The surface we are looking at belongs to a bacterial EVE domain-containing protein. It takes in the end of a short helix, the loop that follows, and several neighbouring strands and loops, with charged and nonpolar side chains intermixed. A 92-residue minibinder lies across it.

The target sequence: MNINKSYWLLKTEPNEYSWDNLTQETEAIWDGVRAPAAIKNIKQMKPGDLAFIYHTGKERNIIGIAEITSLPYLNPDNNELVFKLIALEKLPKAVTLKQIKESGMFVDWDLVRLPRLSVVPVDTKQWETILKWSKT

The starting binder: DDEDGPNSPRARRLRALSRLFYALRREVIEQMLRIQRAAAARAAAQGRRRRRVDEFDPGDLTPEERAEYQRLERLLQYYRRQIAEVDALLAQ

A model of the two together, with the target as the first chain:
């Protein structure tokens, strides 16, 4: 029984660090997160957790899935809280923020409520719904 | 039937192929990470200084491990190219 797995959404500007950039890494380090609410969320991450990768800017869509591969730790170079991840799979069809908002199903989800939050918790129903949409 | 639409038989085959190449890529990465961790564990057991905990040093590999790691790197590059090609076709 795998009841301890958590789901996340990670925001990135594709012109700075895209899904394609992530796939070029063997194992990547996710850095640059400074906001206290996002740091609080990172501290809850565990290896085996899954994360949607969300492209900001003009795209505003969920494009792929990554696996969290480390506990969060302090980067010894700059004392920044970071974690490791691997690109797992691109979604068959990207799921847009517009779809999410227009569905009315996600009004309480922090992706919708908190536009500036870059590390967002995803509950199981939200995760499964988005995956279903990506396959239709 | 829509042969070029997002739900066409061709699009479904390309998506299945993309999922397959991502899975194969993940398997290669797992093997590469196992080699890295084994080398790091040997270096630590021998008391050799490392620059940082998360830094991989290819010099720590045995000749057999280095040959296998290089094979895995080529395979990883191959799967990355296949993913890029298939995903580009899906975007058309």
């Amino acid at each position: 029984m795998n009841i301890n797995k958590s789901y996340w959404l990670l925001k990135t500007e594709p012109n700075e660090y895209s899904w394609d950039n992530l796939t070029q890494e063997t194992e990547a380090i996710w850095d640059g997160v400074r906001a206290p609410a996002a740091i609080k969320n990172i501290k809850q991450m565990k290896p085996g957790d899954l994360a949607f990768i969300y492209h900001t800017g003009k795209e505003r869509n969920i494009i792929g899935i990554a696996e969290i591969t480390s506990l969060p730790y302090l980067n010894p170079d700059n004392n920044e809280l970071v974690f490791k991840l691997i690109a797992l799979e691109k979604l068959p069809k990207a799921v847009t923020l517009k779809q999410i908002k227009e569905s009315g199903m996600f009004v309480d989800w922090d992706l919708v409520r908190l536009p500036r939050l870059s590390v967002v918790p995803v509950d199981t129903k939200q995760w499964e719904t988005i995956l279903k949409w990506s396959k239709t | 039937d829509d042969e070029d639409g997002p739900n066409s038989p061709r699009a479904r085959r390309l998506r299945a192929l993309s999922r397959l190449f991502y899975a194969l890529r993940r398997e290669v990465i797992e093997q590469m990470l196992r080699i890295q961790r084994a080398a790091a564990a040997r270096a630590a057991a021998q008391g050799r200084r490392r620059r940082r905990v998360d830094e991989f040093d290819p010099g720590d590999l045995t000749p057999e491990e280095r040959a296998e790691y290089q094979r895995l790197e080529r395979l990883l590059q191959y799967y990355r190219r296949q993913i890029a090609e298939v995903d580009a076709l899906l975007a058309q």

Every structure and every change in binding here is a computed prediction, unconfirmed by measurement. The binder makes most of its contacts through helix 1, with help from a loop and helix 2. Each step edits the best design so far, which I call the template.

We begin in helix 1 with R15->K and R26->Q, whose predicted binding outlook is strongly negative. In the template, R15 rests against the target's P92, while R26 forms a salt bridge with the target's E67 and lies on I86 and L88. The variant has no reliable docked arrangement, and we cannot divide the blame between its edits.

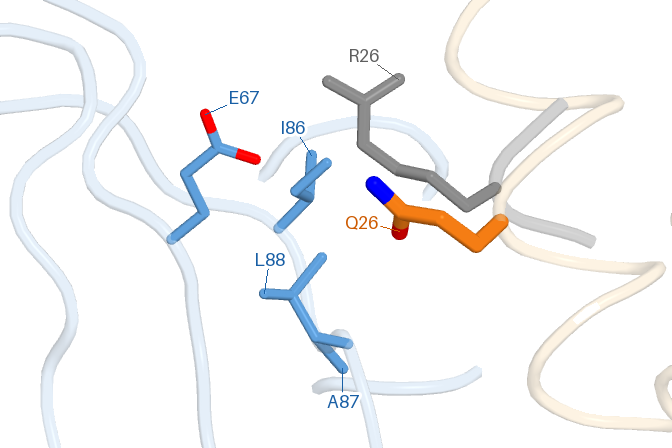
R26->Q near the target's E67, I86, A87 and L88, with the old side chain gray, the new one orange and target residues blue. Here and below, any dashes link polar atoms that lie close in one sampled model; only those that persist from model to model count as bonds in the text.

Consider R25->Q, also in helix 1, which is predicted to worsen binding greatly. The arginine donates hydrogen bonds to the target's backbone at T23, E25 and A87. With glutamine, the binder finds no convincing position. Probably the shorter, neutral side chain cannot span those carbonyls.

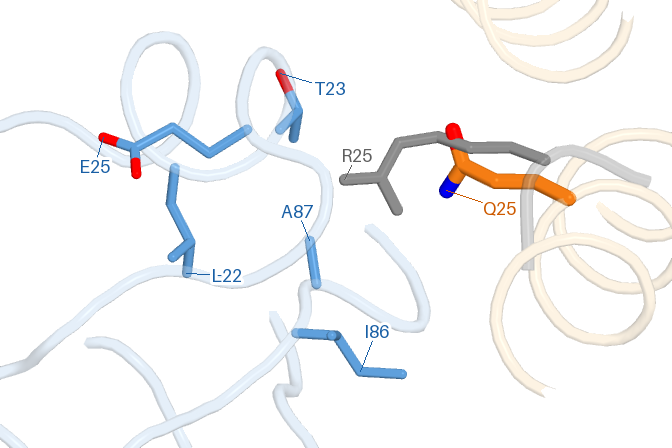
R25->Q beside the target's L22, T23, E25, I86 and A87.

Pairing R25->E with the loop edit D54->N is computed to be very unfavorable. Again the placement is uncertain. D54 only grazes the target here, whereas glutamate at 25 would offer a negative charge to backbone oxygens. Given the previous step, I suspect the lost arginine, though this pair does not isolate it.

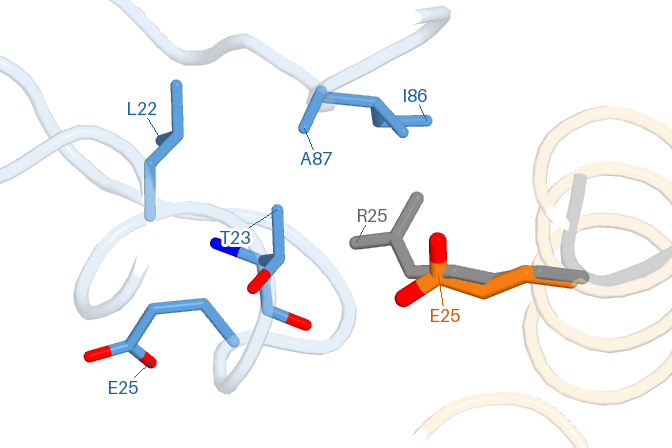
R25->E, overlaid on the earlier design's pose, with the target's L22, T23, E25, I86 and A87.

When E30->H is introduced into helix 1, predicted binding improves. The glutamate had no lasting contact; histidine hydrogen-bonds to the target's E67, plausibly replacing an acid near an acid with a compatible partner. Elsewhere, the binder's V53 settles against the target's P76, and R26 loses its bridge to E67. This becomes the template.

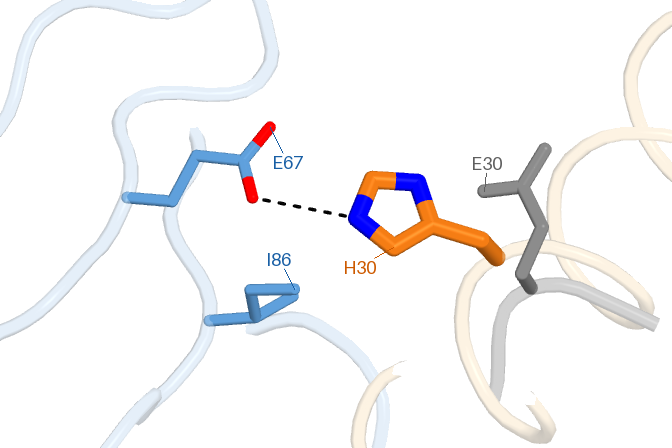
E30->H with the target's E67 and I86.

For S18->R in helix 1 together with V53->P in the loop, the predicted outlook is positive. Serine made no stable contact, while arginine lies along the target's K90, despite their like charges. Proline gives up valine's contact with P76. The binder's N7 also gains a hydrogen bond to the target's K93, and R26 recovers its salt bridge. We cannot credit either edit alone, and both go into the template.

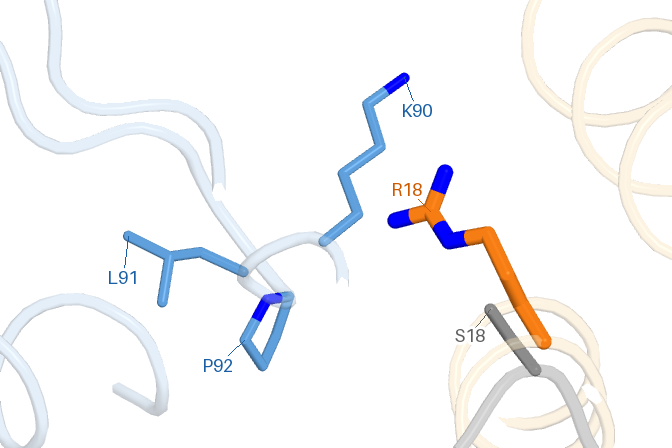
S18->R with the target's K90, L91 and P92.

Consider Y22->F, in helix 1, which is expected to leave binding about the same. The hydrogen bond to the target's W19 disappears, but the ring still sits against W19, L88, E89 and K90, and also meets T23. The hydroxyl seems dispensable. The template keeps tyrosine.

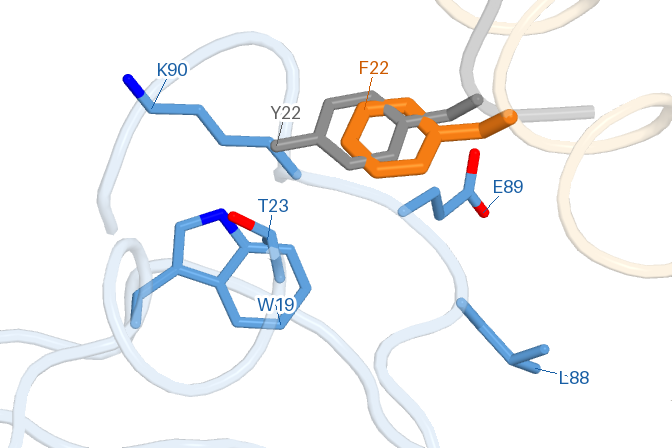
Y22->F among the target's W19, T23, L88, E89 and K90.

Against this target, R26->M is modelled as strongly unfavorable. Methionine stays against the target's L88 but cannot pair with E67, and the binder's R52 loses touch with P76. A positive charge may matter here. Yet E30->H gained ground while losing the same bridge, so that contact alone does not explain the drop.

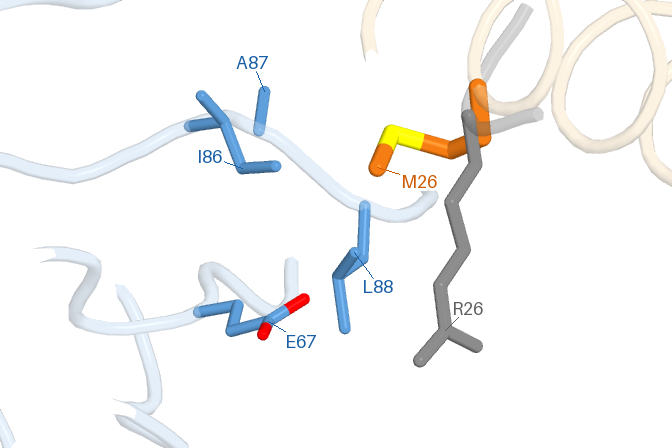
R26->M with the target's E67, I86, A87 and L88.

With R15->Y in the template, computed binding improves. Arginine simply leaned on the target's P92; tyrosine keeps that contact and adds a hydrogen bond to the proline's backbone. The binder's R18 also gains one to the backbone of L91. Aromatic rings often stack well on proline, which may contribute. We carry this edit forward.

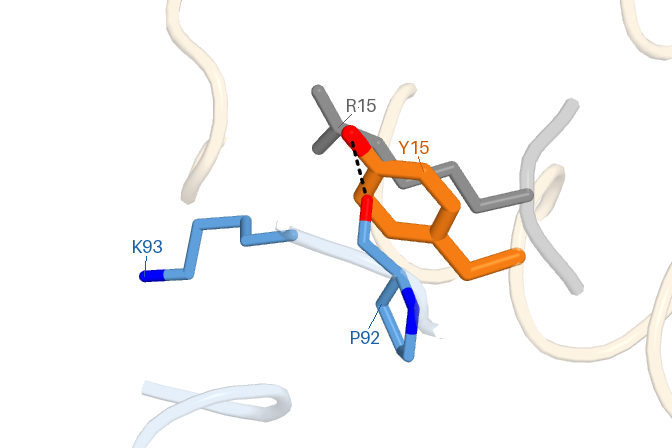
R15->Y beside the target's P92 and K93.

Back in the loop, D54->Q has a neutral predicted outlook. By now the aspartate hydrogen-bonds to the target's Y73 and touches both Y73 and P76. Glutamine loses that bond and the P76 contact, but stays against Y73 and preserves a backbone hydrogen bond to K84. The acid appears optional, and the template stands.

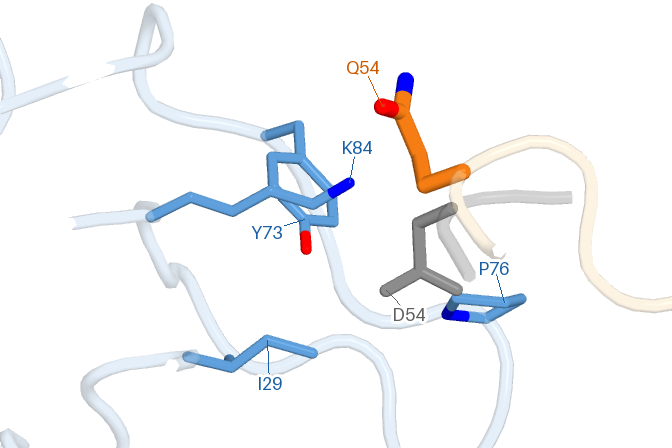
D54->Q with the target's I29, Y73, P76 and K84.

Now consider Y22->L, which is predicted to weaken binding sharply. Of the tyrosine's target partners, leucine retains only E89. The binder's R18 and R25 find new polar contacts, but Y15 leaves P92 and N7 leaves K93. Since phenylalanine was tolerated, the broad aromatic ring is probably what this patch needs.

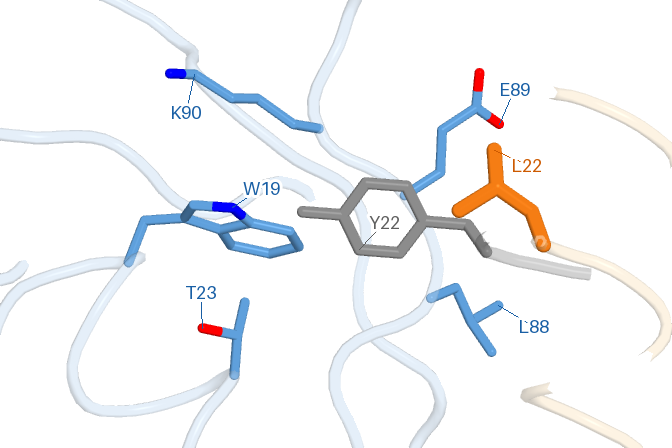
Y22->L with the target's W19, T23, L88, E89 and K90.

R18->Y comes out unfavorable in the prediction. Tyrosine still lies on the target's K90 and removes the like-charge pairing, but loses the bond to L91's backbone. Also gone are the links from the binder's N7, R19 and Y22 to the target's K93, E89 and W19, respectively. Arginine's flexible reach may be worth more than the repulsion costs.

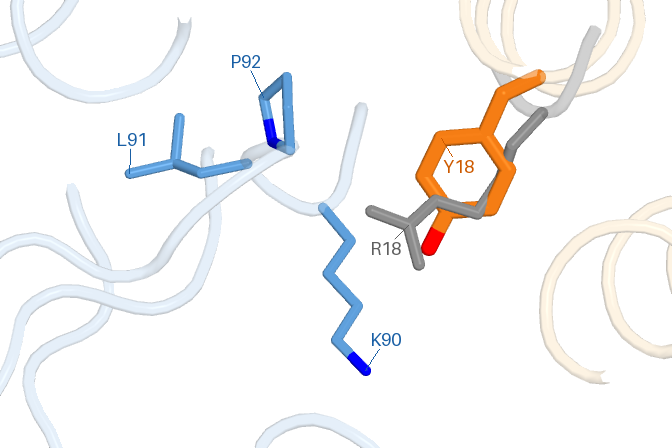
R18->Y near the target's K90, L91 and P92.

When D54->V and the helix 2 edit L76->Q enter together, modelled binding weakens. Valine keeps the backbone bond to the target's K84 and rests on K84 and Y73, but loses the Y73 hydrogen bond and the P76 contact. Glutamine hydrogen-bonds to the target's T26, which leucine only brushed. Meanwhile the binder's R37 loses its salt bridge to E27, and R80 lets go of the backbone at T23 and E25. Those indirect losses may matter, but neither edit can be singled out.

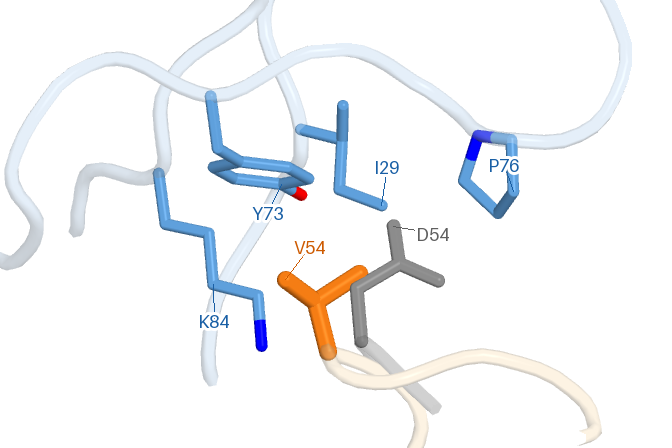
D54->V with the target's I29, Y73, P76 and K84.

For L33->E in helix 1 with R80->T in helix 2, the computed outlook is strongly negative. Leucine sat against the target's E27, and arginine bonded to the backbone of T23, Q24 and E25. The variant cannot be placed with confidence. An acid beside E27 could be repelled, and threonine is probably too short to reach that backbone; either or both may be responsible.

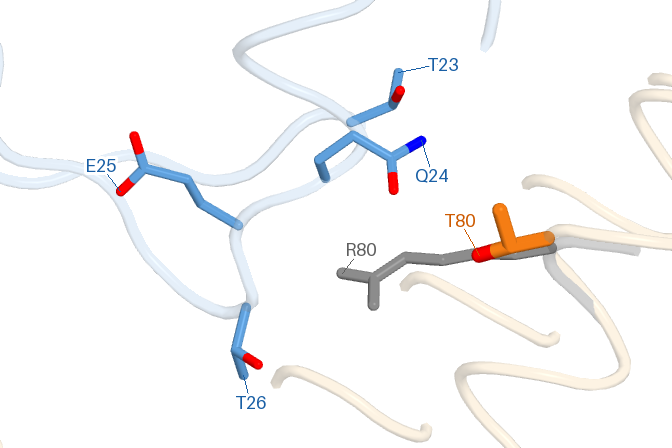
R80->T, superimposed on the earlier design's pose, with the target's T23, Q24, E25 and T26.

Take the binder's I29->L, in helix 1, which is expected to make little difference to binding. Both side chains nestle against the target's T26 and I86. The binder's L33 picks up T69, while R26 loses its bridge to E67. Either aliphatic shape seems to fit, and isoleucine stays.

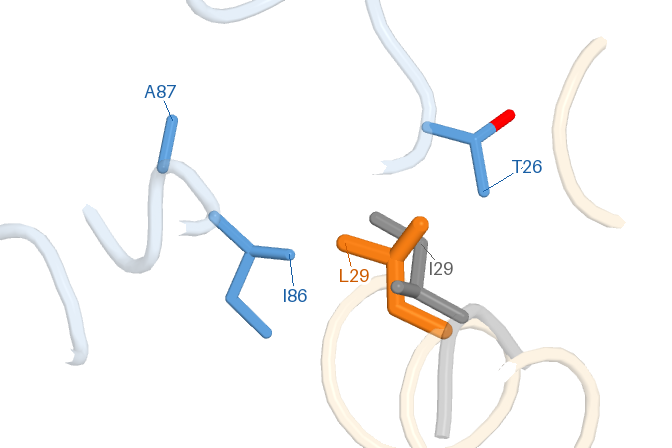
The binder's I29->L against the target's T26, I86 and A87.

Further along helix 1, Q36->R has essentially no predicted effect. Glutamine hardly reaches the target's E27, and arginine rests on T26 without forming a salt bridge. The added charge apparently finds no partner, so the template is unchanged.

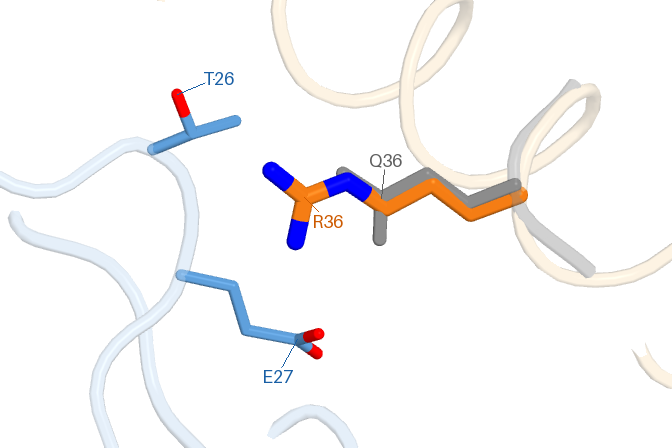
Q36->R near the target's T26 and E27.

When L76->G is introduced, predicted binding is weakened. The leucine's light touch on the target's T26 vanishes, and the binder's R80 loses its bonds to the backbone of T23, Q24 and E25. Glycine may loosen helix 2. But R80 also slipped in the variant carrying glutamine here, so leucine's bulk may help hold the arginine in place.

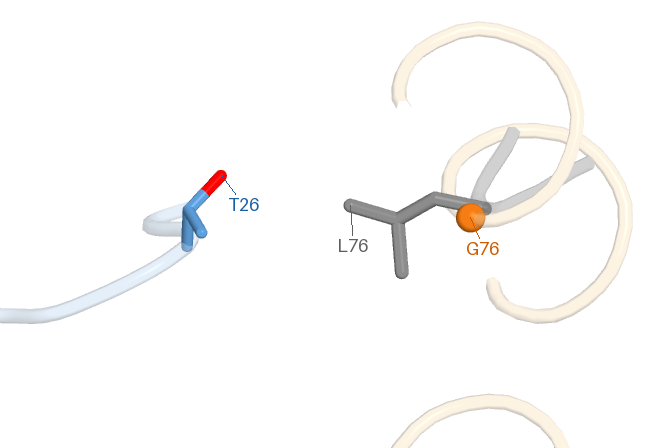
L76->G beside the target's T26.

The best design therefore carries R15->Y, S18->R, E30->H and V53->P. It is predicted to bind far better than the start, with a confidently modelled interface.

Its sequence: DDEDGPNSPRARRLYALRRLFYALRREVIHQMLRIQRAAAARAAAQGRRRRRPDEFDPGDLTPEERAEYQRLERLLQYYRRQIAEVDALLAQ

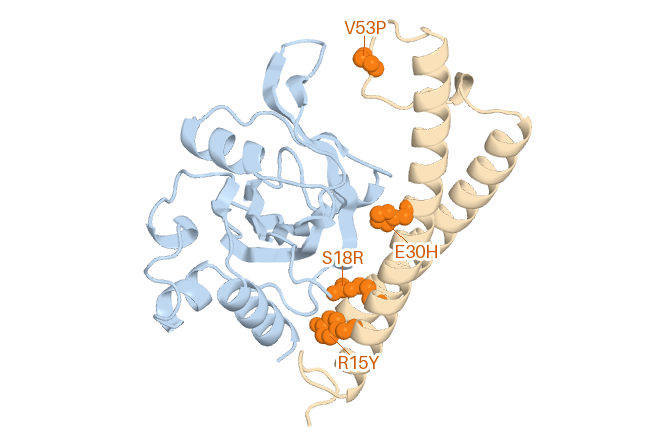
The whole final complex, with the target pale blue, the binder pale orange and side chains that differ from the start as orange spheres.

So what does this target want? The predictions favor a core on the binder's helix 1: arginine at 25 for the target's backbone carbonyls, an aromatic ring at 22 for the patch between W19 and K90, and arginine at 26 near E67. Around that core, they prefer tyrosine at 15 against P92, arginine over tyrosine at 18, and histidine over glutamate at 30. Isoleucine and leucine serve equally at 29. On helix 2, they favor keeping leucine at 76 and probably arginine at 80, though the latter was never edited alone. Positions 36 and 54 tolerate the single polar swaps tried.

They argue against shortening the arginines at 25 and 26, removing the ring at 22, or putting glycine at 76, and, more tentatively, against acids facing the target's E27 or E67. Even a residue that scarcely meets the target deserves care, because it may position one that does.